# Shaping a minibinder to an ATP-cone domain

How does a small helical protein grip a surface that is part helix and part loop, part greasy and part charged? That is the problem posed by this site on an ATP-cone domain-containing protein from unclassified Candidatus Saccharibacteria. Its helices offer leucines and a tyrosine close to an aspartate, while its loops, including the tail of the chain, present histidines, arginines and backbone groups able to form hydrogen bonds.

Target sequence: MTKTVVKRAGHSEDFDERKLYASVYASLIALRHTDQEAELVADKVVTYVKKWLEKKHEVTSRDLLHKAANVLISYNEDAAYLYQHHRSIS

Starting binder, 91 residues: SEKEEKKKELREKAEKVKELLKKYKKERSEETFKEIKKEFKEVLDIFKEIQGAKGKNIIEAAVTVAKNLAVQPDYALGFIEPLIDIIKRKI

Predicted complex (target, then binder):
Amino acid sequence: MTKTVVKRAGHSEDFDERKLYASVYASLIALRHTDQEAELVADKVVTYVKKWLEKKHEVTSRDLLHKAANVLISYNEDAAYLYQHHRSIS
Amino acid sequence: SEKEEKKKELREKAEKVKELLKKYKKERSEETFKEIKKEFKEVLDIFKEIQGAKGKNIIEAAVTVAKNLAVQPDYALGFIEPLIDIIKRKI
């Protein structure tokens, strides 16, 4: 079904739309959006990214991150920045 | 001016927080973690002085992140650096 592979620093994995959704959602919640707003925007971002991926066999994790952040900018520029630049300490 | 001195103070404290985050990645000490919380709070206090009501949304977001430090510290710490970048751009 999902054919796109995400490459990250010598590793690869299948595209995981749930991971994308959760990361976008968390960035919007961190900026105090309501659950409903965060769900709506995260769903739209995932939808646009999936359409972008339809003809791609492989993308880098960086390309995926940049595409998702670019979509998110139109809804909330600060959320896009948080999403793009969040890096867990562990 | 007083406002420009506050901006300089904020930028200096912001750099201190970034240095403490690098140190925490290396050492993972409770002392460094407490310093990060203290210095980040000081950045927010200065930002509030500069921006007043205009900074409300960012301040509230930062408070939420700070509360999550008790529950998911490694994940919550990951938002601090980009929040500081946003803060520095808005002053």

All structures and effects on binding described here come from computation, not measurement. Each candidate is made from, and compared with, the best design so far, called the working design. Changes are always in the binder, and the target's residues are identified as such.

## Candidate 1

What happens with Ala61Met/Leu83Phe, which enlarges one side chain in helix 3 and another in helix 4?

Prediction: Affinity is expected to decrease. Ala61 packs against target Leu31, and Leu83 against target Leu82, but the candidate has no reliable modelled pose. Both replacements are hydrophobic, so extra bulk is a plausible problem, though either could be responsible.

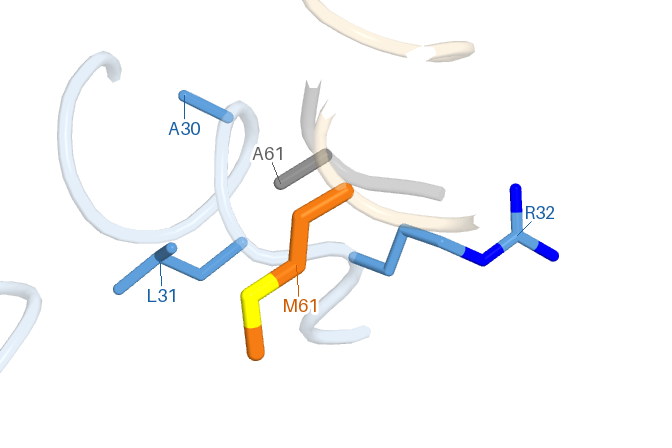
Ala61Met near target Ala30, Leu31 and Arg32, with the old side chain gray, the new one orange and the target's residues blue. The close-ups each come from a single predicted structure, whose polar contacts are dashed; the description keeps to bonds found in a majority of the models.

## Candidate 2

How does Glu60Gly/Leu83Gln, in the same two helices, compare?

Prediction: The pair is expected to reduce affinity. Glu60 rests against target Arg32, and glycine removes that side chain while making the helix more flexible. Glutamine puts a polar amide where leucine met target Leu82. Either might contribute, and the resulting complex is too uncertain to inspect.

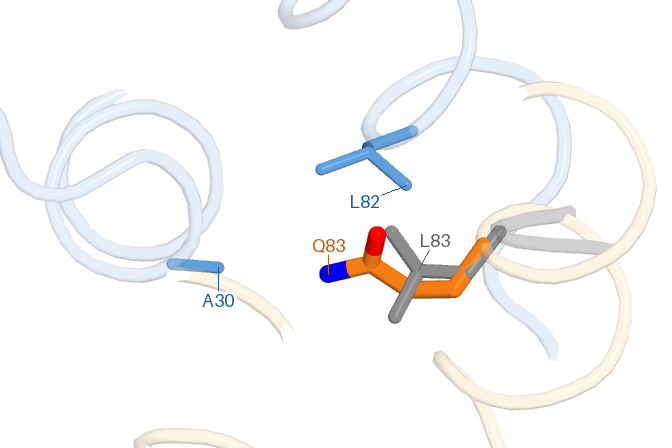
Leu83Gln beside target Ala30 and Leu82.

## Candidate 3

What does Tyr75Trp, an exchange of aromatic rings in helix 4, do?

Prediction: Predicted affinity falls sharply. Tyr75 packs on target His86 and hydrogen-bonds to it through its own backbone. Tryptophan has the same backbone atoms, yet no dependable pose emerges, suggesting that its wider ring disturbs the fit.

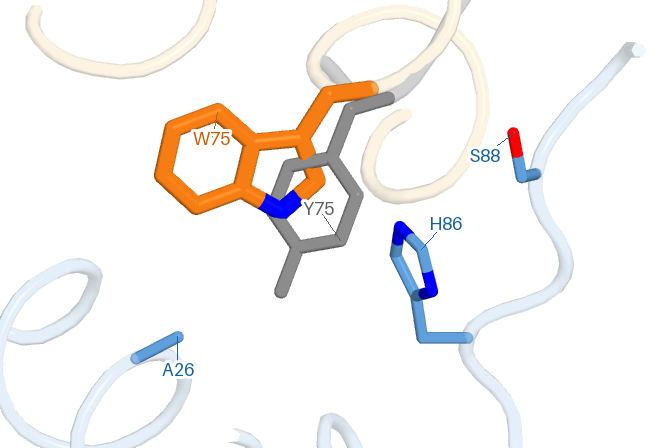
Tyr75Trp, laid onto the earlier design's pose, with target Ala26, His86 and Ser88.

## Candidate 4

What follows when Gly78Lys/Lys90Gly moves a positive charge along helix 4?

Prediction: A large loss of affinity is expected. Gly78 only grazes the target from His85 to Ile89, while Lys90 forms a salt bridge with target Asp78. The candidate, which cannot be placed with confidence, both gives up the bridging side chain and may crowd the target's tail.

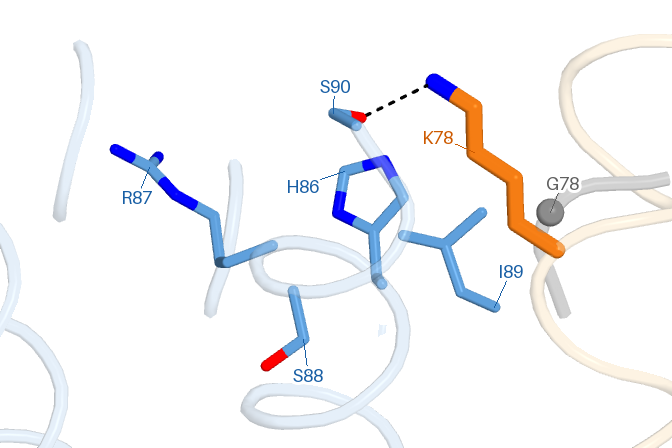
Gly78Lys alongside the target segment from His86 to Ser90.

## Candidate 5

How does the binder respond to Phe79Trp in helix 4?

Prediction: This change is expected to reduce affinity greatly. Phe79 lies against target Leu82 and His86. With tryptophan the binding arrangement becomes uncertain, perhaps because a fused double ring exceeds the room available.

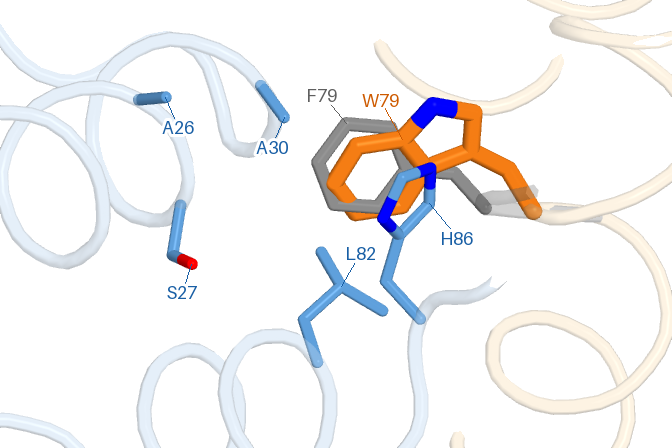
Phe79Trp among target Ala26, Ser27, Ala30, Leu82 and His86.

## Candidate 6

What comes of Asn57Gln/Phe79Tyr, which lengthens an amide in helix 3 and adds a hydroxyl in helix 4?

Prediction: Predicted affinity increases greatly, and this becomes the working design. Asn57 hardly reaches target Arg32, whereas Gln57, one methylene longer, hydrogen-bonds to the backbone of target Leu31. Tyr79 retains the packing on target Leu82 and His86 and extends it to Ala30. Both seem to benefit from added reach, but their shares cannot be separated.

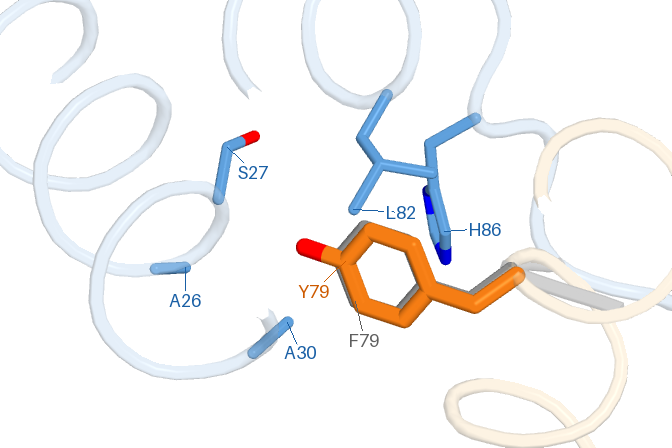
Phe79Tyr with target Ala26, Ser27, Ala30, Leu82 and His86.

## Candidate 7

What is the effect of Glu60Asp/Tyr79Asp, placing aspartates in helices 3 and 4?

Prediction: Affinity is expected to drop steeply. Asp60 still packs on target Arg32. Asp79 touches target Leu82 and hydrogen-bonds to His86, but loses the ring's packing on Ala30 and His86. Binder Gly78 gains backbone hydrogen bonds to target His86 and Arg87, while Tyr75 loses its bond to His86. The new polar contacts apparently fail to make up for what is lost, although the two changes remain entangled.

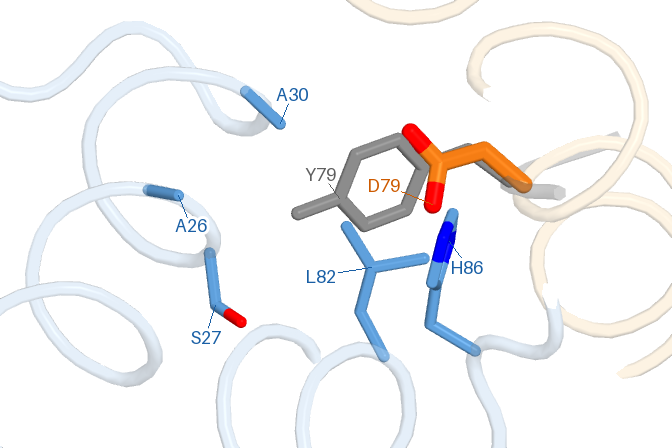
Tyr79Asp and the surrounding target residues, including Ala30, Leu82 and His86.

## Candidate 8

How does Asp74Ile, a hydrophobic replacement early in helix 4, fare?

Prediction: Predicted affinity decreases substantially. Asp74 packs on target Ile89, and their backbones share a hydrogen bond. Ile74 keeps the packing, and binder Arg28 also comes to touch Ile89, but the bond disappears. Holding the tail's backbone may matter more here than adding greasy surface.

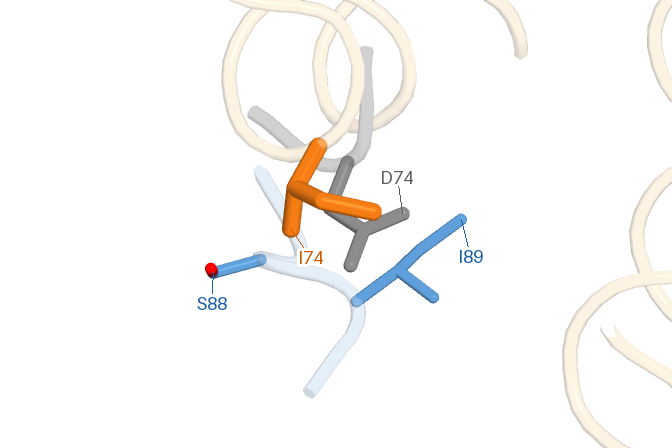
Asp74Ile next to target Ser88 and Ile89.

## Candidate 9

What happens when Tyr79Leu puts an aliphatic side chain in place of this helix 4 ring?

Prediction: The change is expected to reduce affinity. Leucine keeps contact with target His86 but not Ala30 or Leu82, and binder Tyr24 loses its packing on target Ile89. Together with the tryptophan result, this suggests that the space suits a six-membered aromatic ring, which can span these neighbors without crowding them.

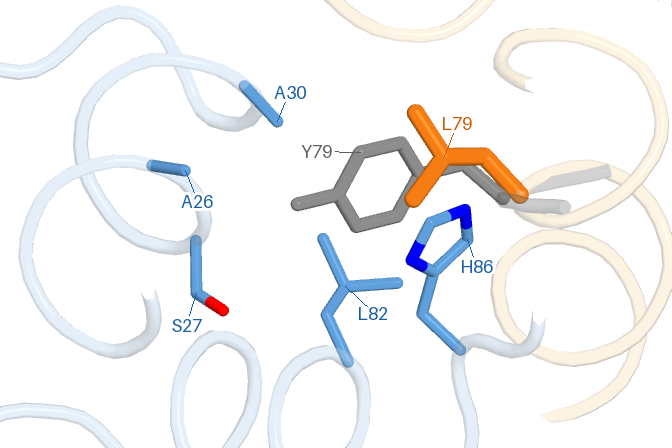
Tyr79Leu in the vicinity of target Ala30, Leu82 and His86.

## Candidate 10

What results from Asp74Pro/Leu83Val, both in helix 4?

Prediction: Predicted affinity goes down. Pro74 preserves the backbone bond with target Ile89 and adds one to Ser88, while its packing shifts from Ile89 to Ser90. The shorter Val83 scarcely meets target Leu82. Lost hydrophobic contact could outweigh the added bond, but neither change is tested alone.

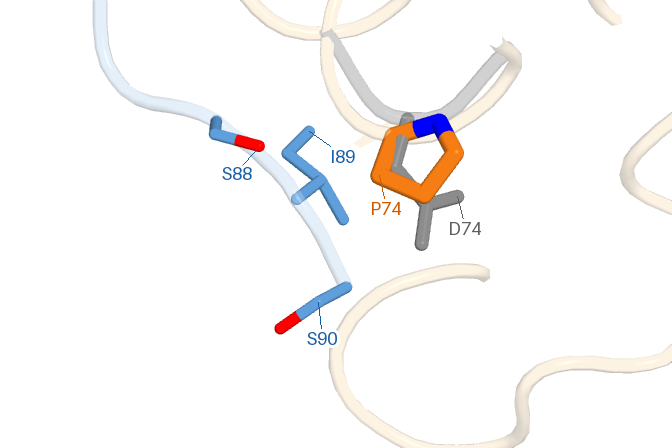
Asp74Pro beside target Ser88, Ile89 and Ser90.

## Candidate 11

How does Gly78Pro, inside helix 4, affect the design?

Prediction: A steep decrease in affinity is expected. Glycine lightly brushes target His85, His86, Arg87 and Ile89, and proline leaves no credible pose. Its ring adds bulk, restricts the backbone and removes an amide hydrogen, any of which could upset the approach to the tail.

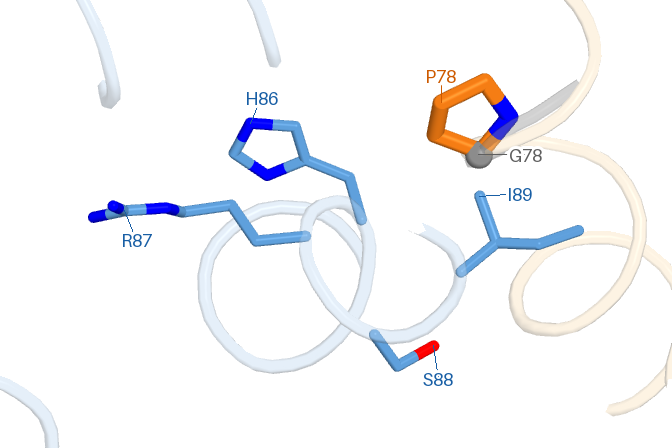
Gly78Pro facing target His86, Arg87, Ser88 and Ile89.

## Candidate 12

What does Tyr75Gln/Tyr79Ile, replacing two rings a turn apart in helix 4, do?

Prediction: The pair is expected to reduce affinity severely. Both tyrosines pack on target His86, and Tyr79 also covers Ala30 and Leu82. Neither a flexible amide nor a branched hydrocarbon offers a comparable flat face, which may be why the modelled complex is no longer well defined.

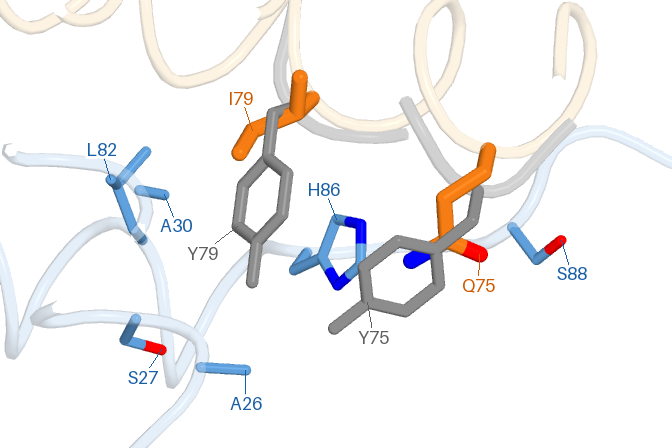
Tyr75Gln/Tyr79Ile with nearby target residues, including Ala30, Leu82, His86 and Ser88.

## Candidate 13

What about Lys25Thr/Asp74Ile, pairing a helix 1 change with one in helix 4?

Prediction: Predicted affinity is far lower. Lys25 makes only glancing contact with target Ile89, whereas Asp74 packs on it and bonds to its backbone. No trustworthy pose is found. Asp74Ile alone already carries a large predicted penalty, and threonine evidently does not rescue it.

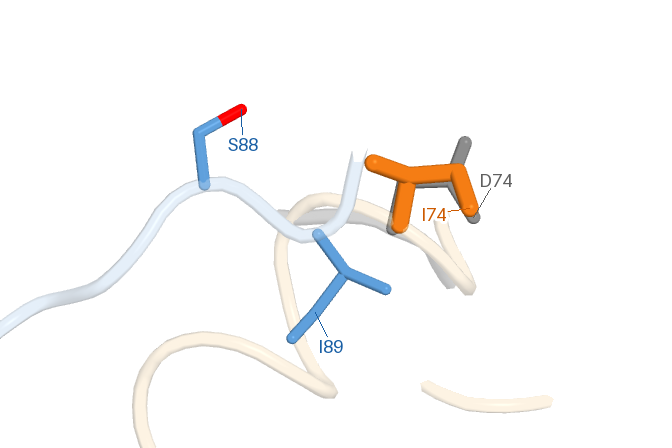
Asp74Ile shown with target Ser88 and Ile89.

## Candidate 14

What happens when Pro82Gln replaces a proline in the middle of helix 4?

Prediction: Affinity is expected to decrease greatly. Pro82 nestles against target Tyr81, Leu82 and His85, and with glutamine the binder's placement is unclear. Although proline often disrupts helices, its compact nonpolar ring, or the backbone shape it imposes, seems to suit this surface.

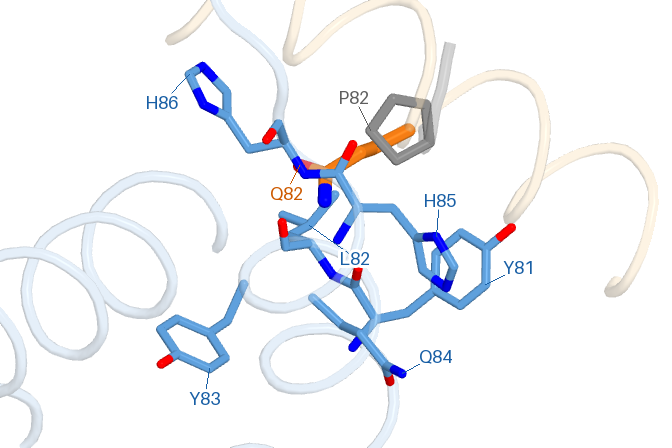
Pro82Gln, laid onto the earlier design's pose, with the target stretch from Tyr81 to His86.

## Candidate 15

How does Gly78Glu/Pro82Ser, at successive turns of helix 4, compare?

Prediction: Predicted affinity drops heavily. Glutamate adds bulk and charge where glycine skims the target's tail, while serine removes the ring that meets target Tyr81, Leu82 and His85. Either could be at fault, and there is no settled pose to distinguish them.

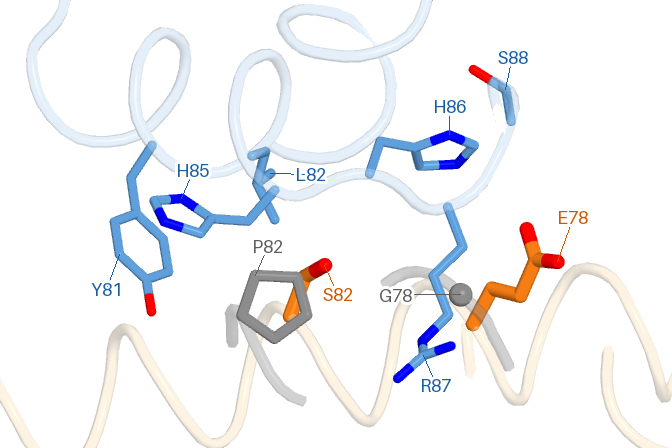
Gly78Glu/Pro82Ser near target Tyr81, Leu82, His85, His86, Arg87 and Ser88.

## Candidate 16

What is the effect of Thr64Asn, a swap of small polar residues in helix 3?

Prediction: The change is expected to enhance affinity, and the working design takes it on. Thr64 hydrogen-bonds to target Arg32; Asn64 does so too and also packs against it. The flat amide plausibly offers the arginine more surface while remaining a good polar partner.

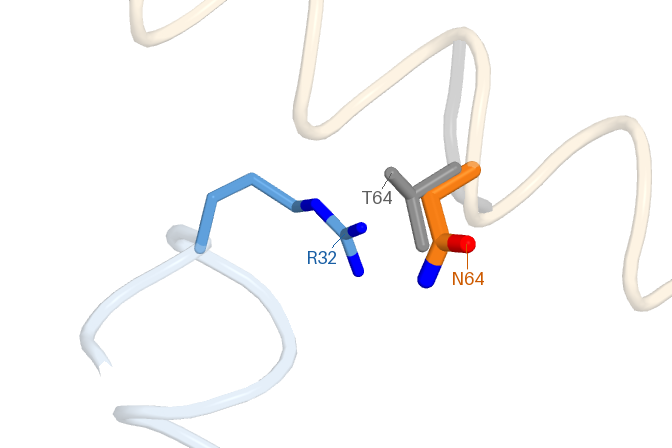
Thr64Asn beside target Arg32.

## Candidate 17

What follows from Gln72Glu/Gly78Glu, adding acids to a loop and to helix 4?

Prediction: A large reduction in affinity is expected. Gln72 has no persistent target contact, while Gly78 skirts the tail. Although target Arg87 offers an opposite charge nearby, no convincing pose forms. Crowding at position 78 would fit every replacement tried there, but the loop change may contribute.

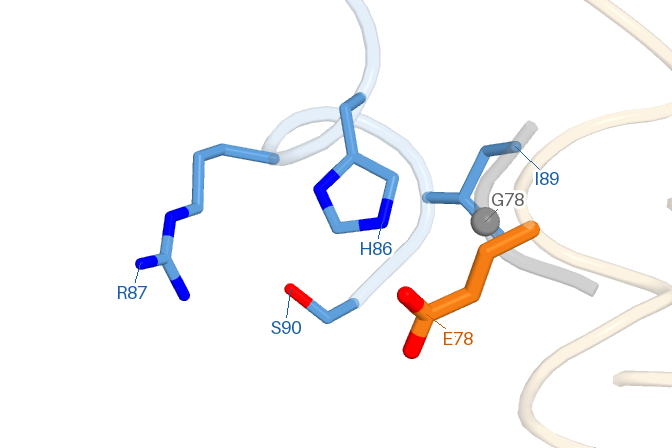
Gly78Glu with target His86, Arg87, Ile89 and Ser90.

## Candidate 18

What does Leu44Ala/Ala66Leu do, shrinking a side chain in helix 2 and enlarging one in helix 3?

Prediction: Predicted affinity increases, so both changes join the working design. Neither position touches the target consistently, before or after, so contacts do not explain the gain. Altered packing within the binder is one possibility.

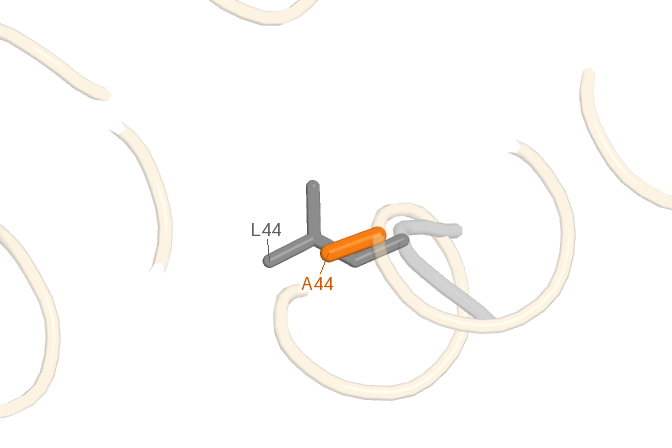
Leu44Ala, with no target residue close enough to be drawn.

## Candidate 19

How does Phe47Tyr, which adds a hydroxyl in helix 2, fare?

Prediction: Predicted affinity is essentially unchanged, and the working design keeps phenylalanine. Neither ring makes lasting contact with the target, consistent with the hydroxyl having little effect.

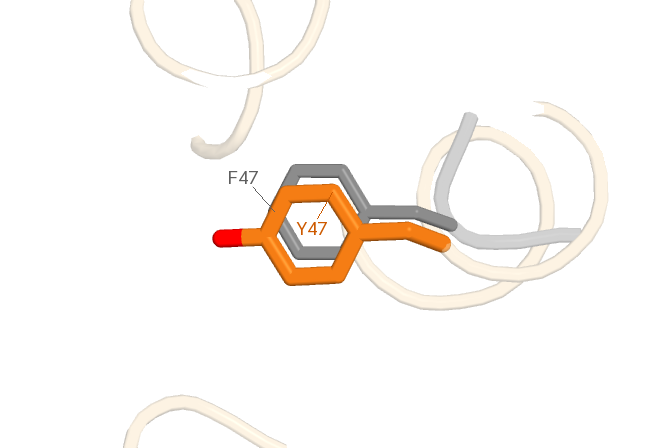
Phe47Tyr, with no target residue near enough to appear.

## The resulting design

The best design overall is candidate 18, carrying Leu44Ala/Asn57Gln/Thr64Asn/Ala66Leu/Phe79Tyr. Its modelled interface is confident, and its predicted affinity is far above that of the starting binder.

Final sequence: SEKEEKKKELREKAEKVKELLKKYKKERSEETFKEIKKEFKEVADIFKEIQGAKGKQIIEAAVNVLKNLAVQPDYALGYIEPLIDIIKRKI

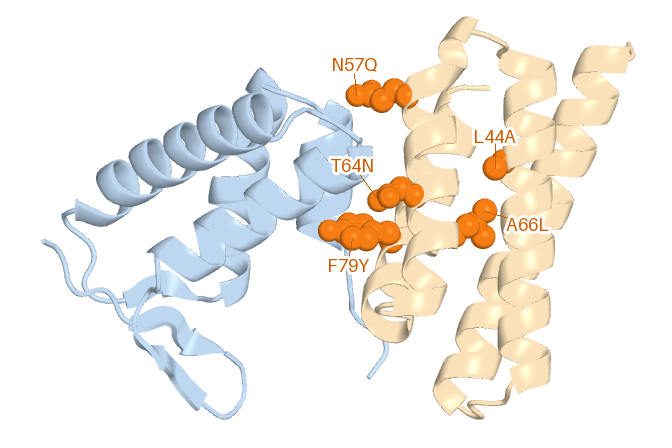
The whole final complex, with the target pale blue, the binder pale orange and side chains that differ from the start as orange spheres.

## What this target wants from a binder

The predictions favor a closely fitted helix 4. Binder Tyr75 and Tyr79 pack on target His86, with Tyr79 also reaching Ala30 and Leu82. Compact Pro82 meets target Tyr81, Leu82 and His85, and glycine at 78 appears to leave room for the tail. Asp74 forms backbone hydrogen bonds to target Ser88 and Ile89, while binder Tyr24 and Leu77 pack on that isoleucine.

Farther along, hydrophobic Leu83 and Ile86 cover target Leu82. Binder Asp85, Ile86 and Arg89 meet target Tyr81, and Lys90 pairs with target Asp78. These contacts seem worth preserving, though none is tested in isolation.

On helix 3, the predictions favor neutral amides. Gln57 bonds to the backbone of target Leu31, against which small Ala61 also packs. Asn64 packs on target Arg32, although their hydrogen bond is not retained in the final model.

They disfavor tryptophan at 75 or 79, loss of the ring at 79, isoleucine at 74, and every replacement tried for Gly78 or Pro82. More bulk, more hydrophobicity or an extra hydrogen bond does not by itself raise predicted affinity; the favored side chains match the available space and preserve the backbone contacts with the target's tail.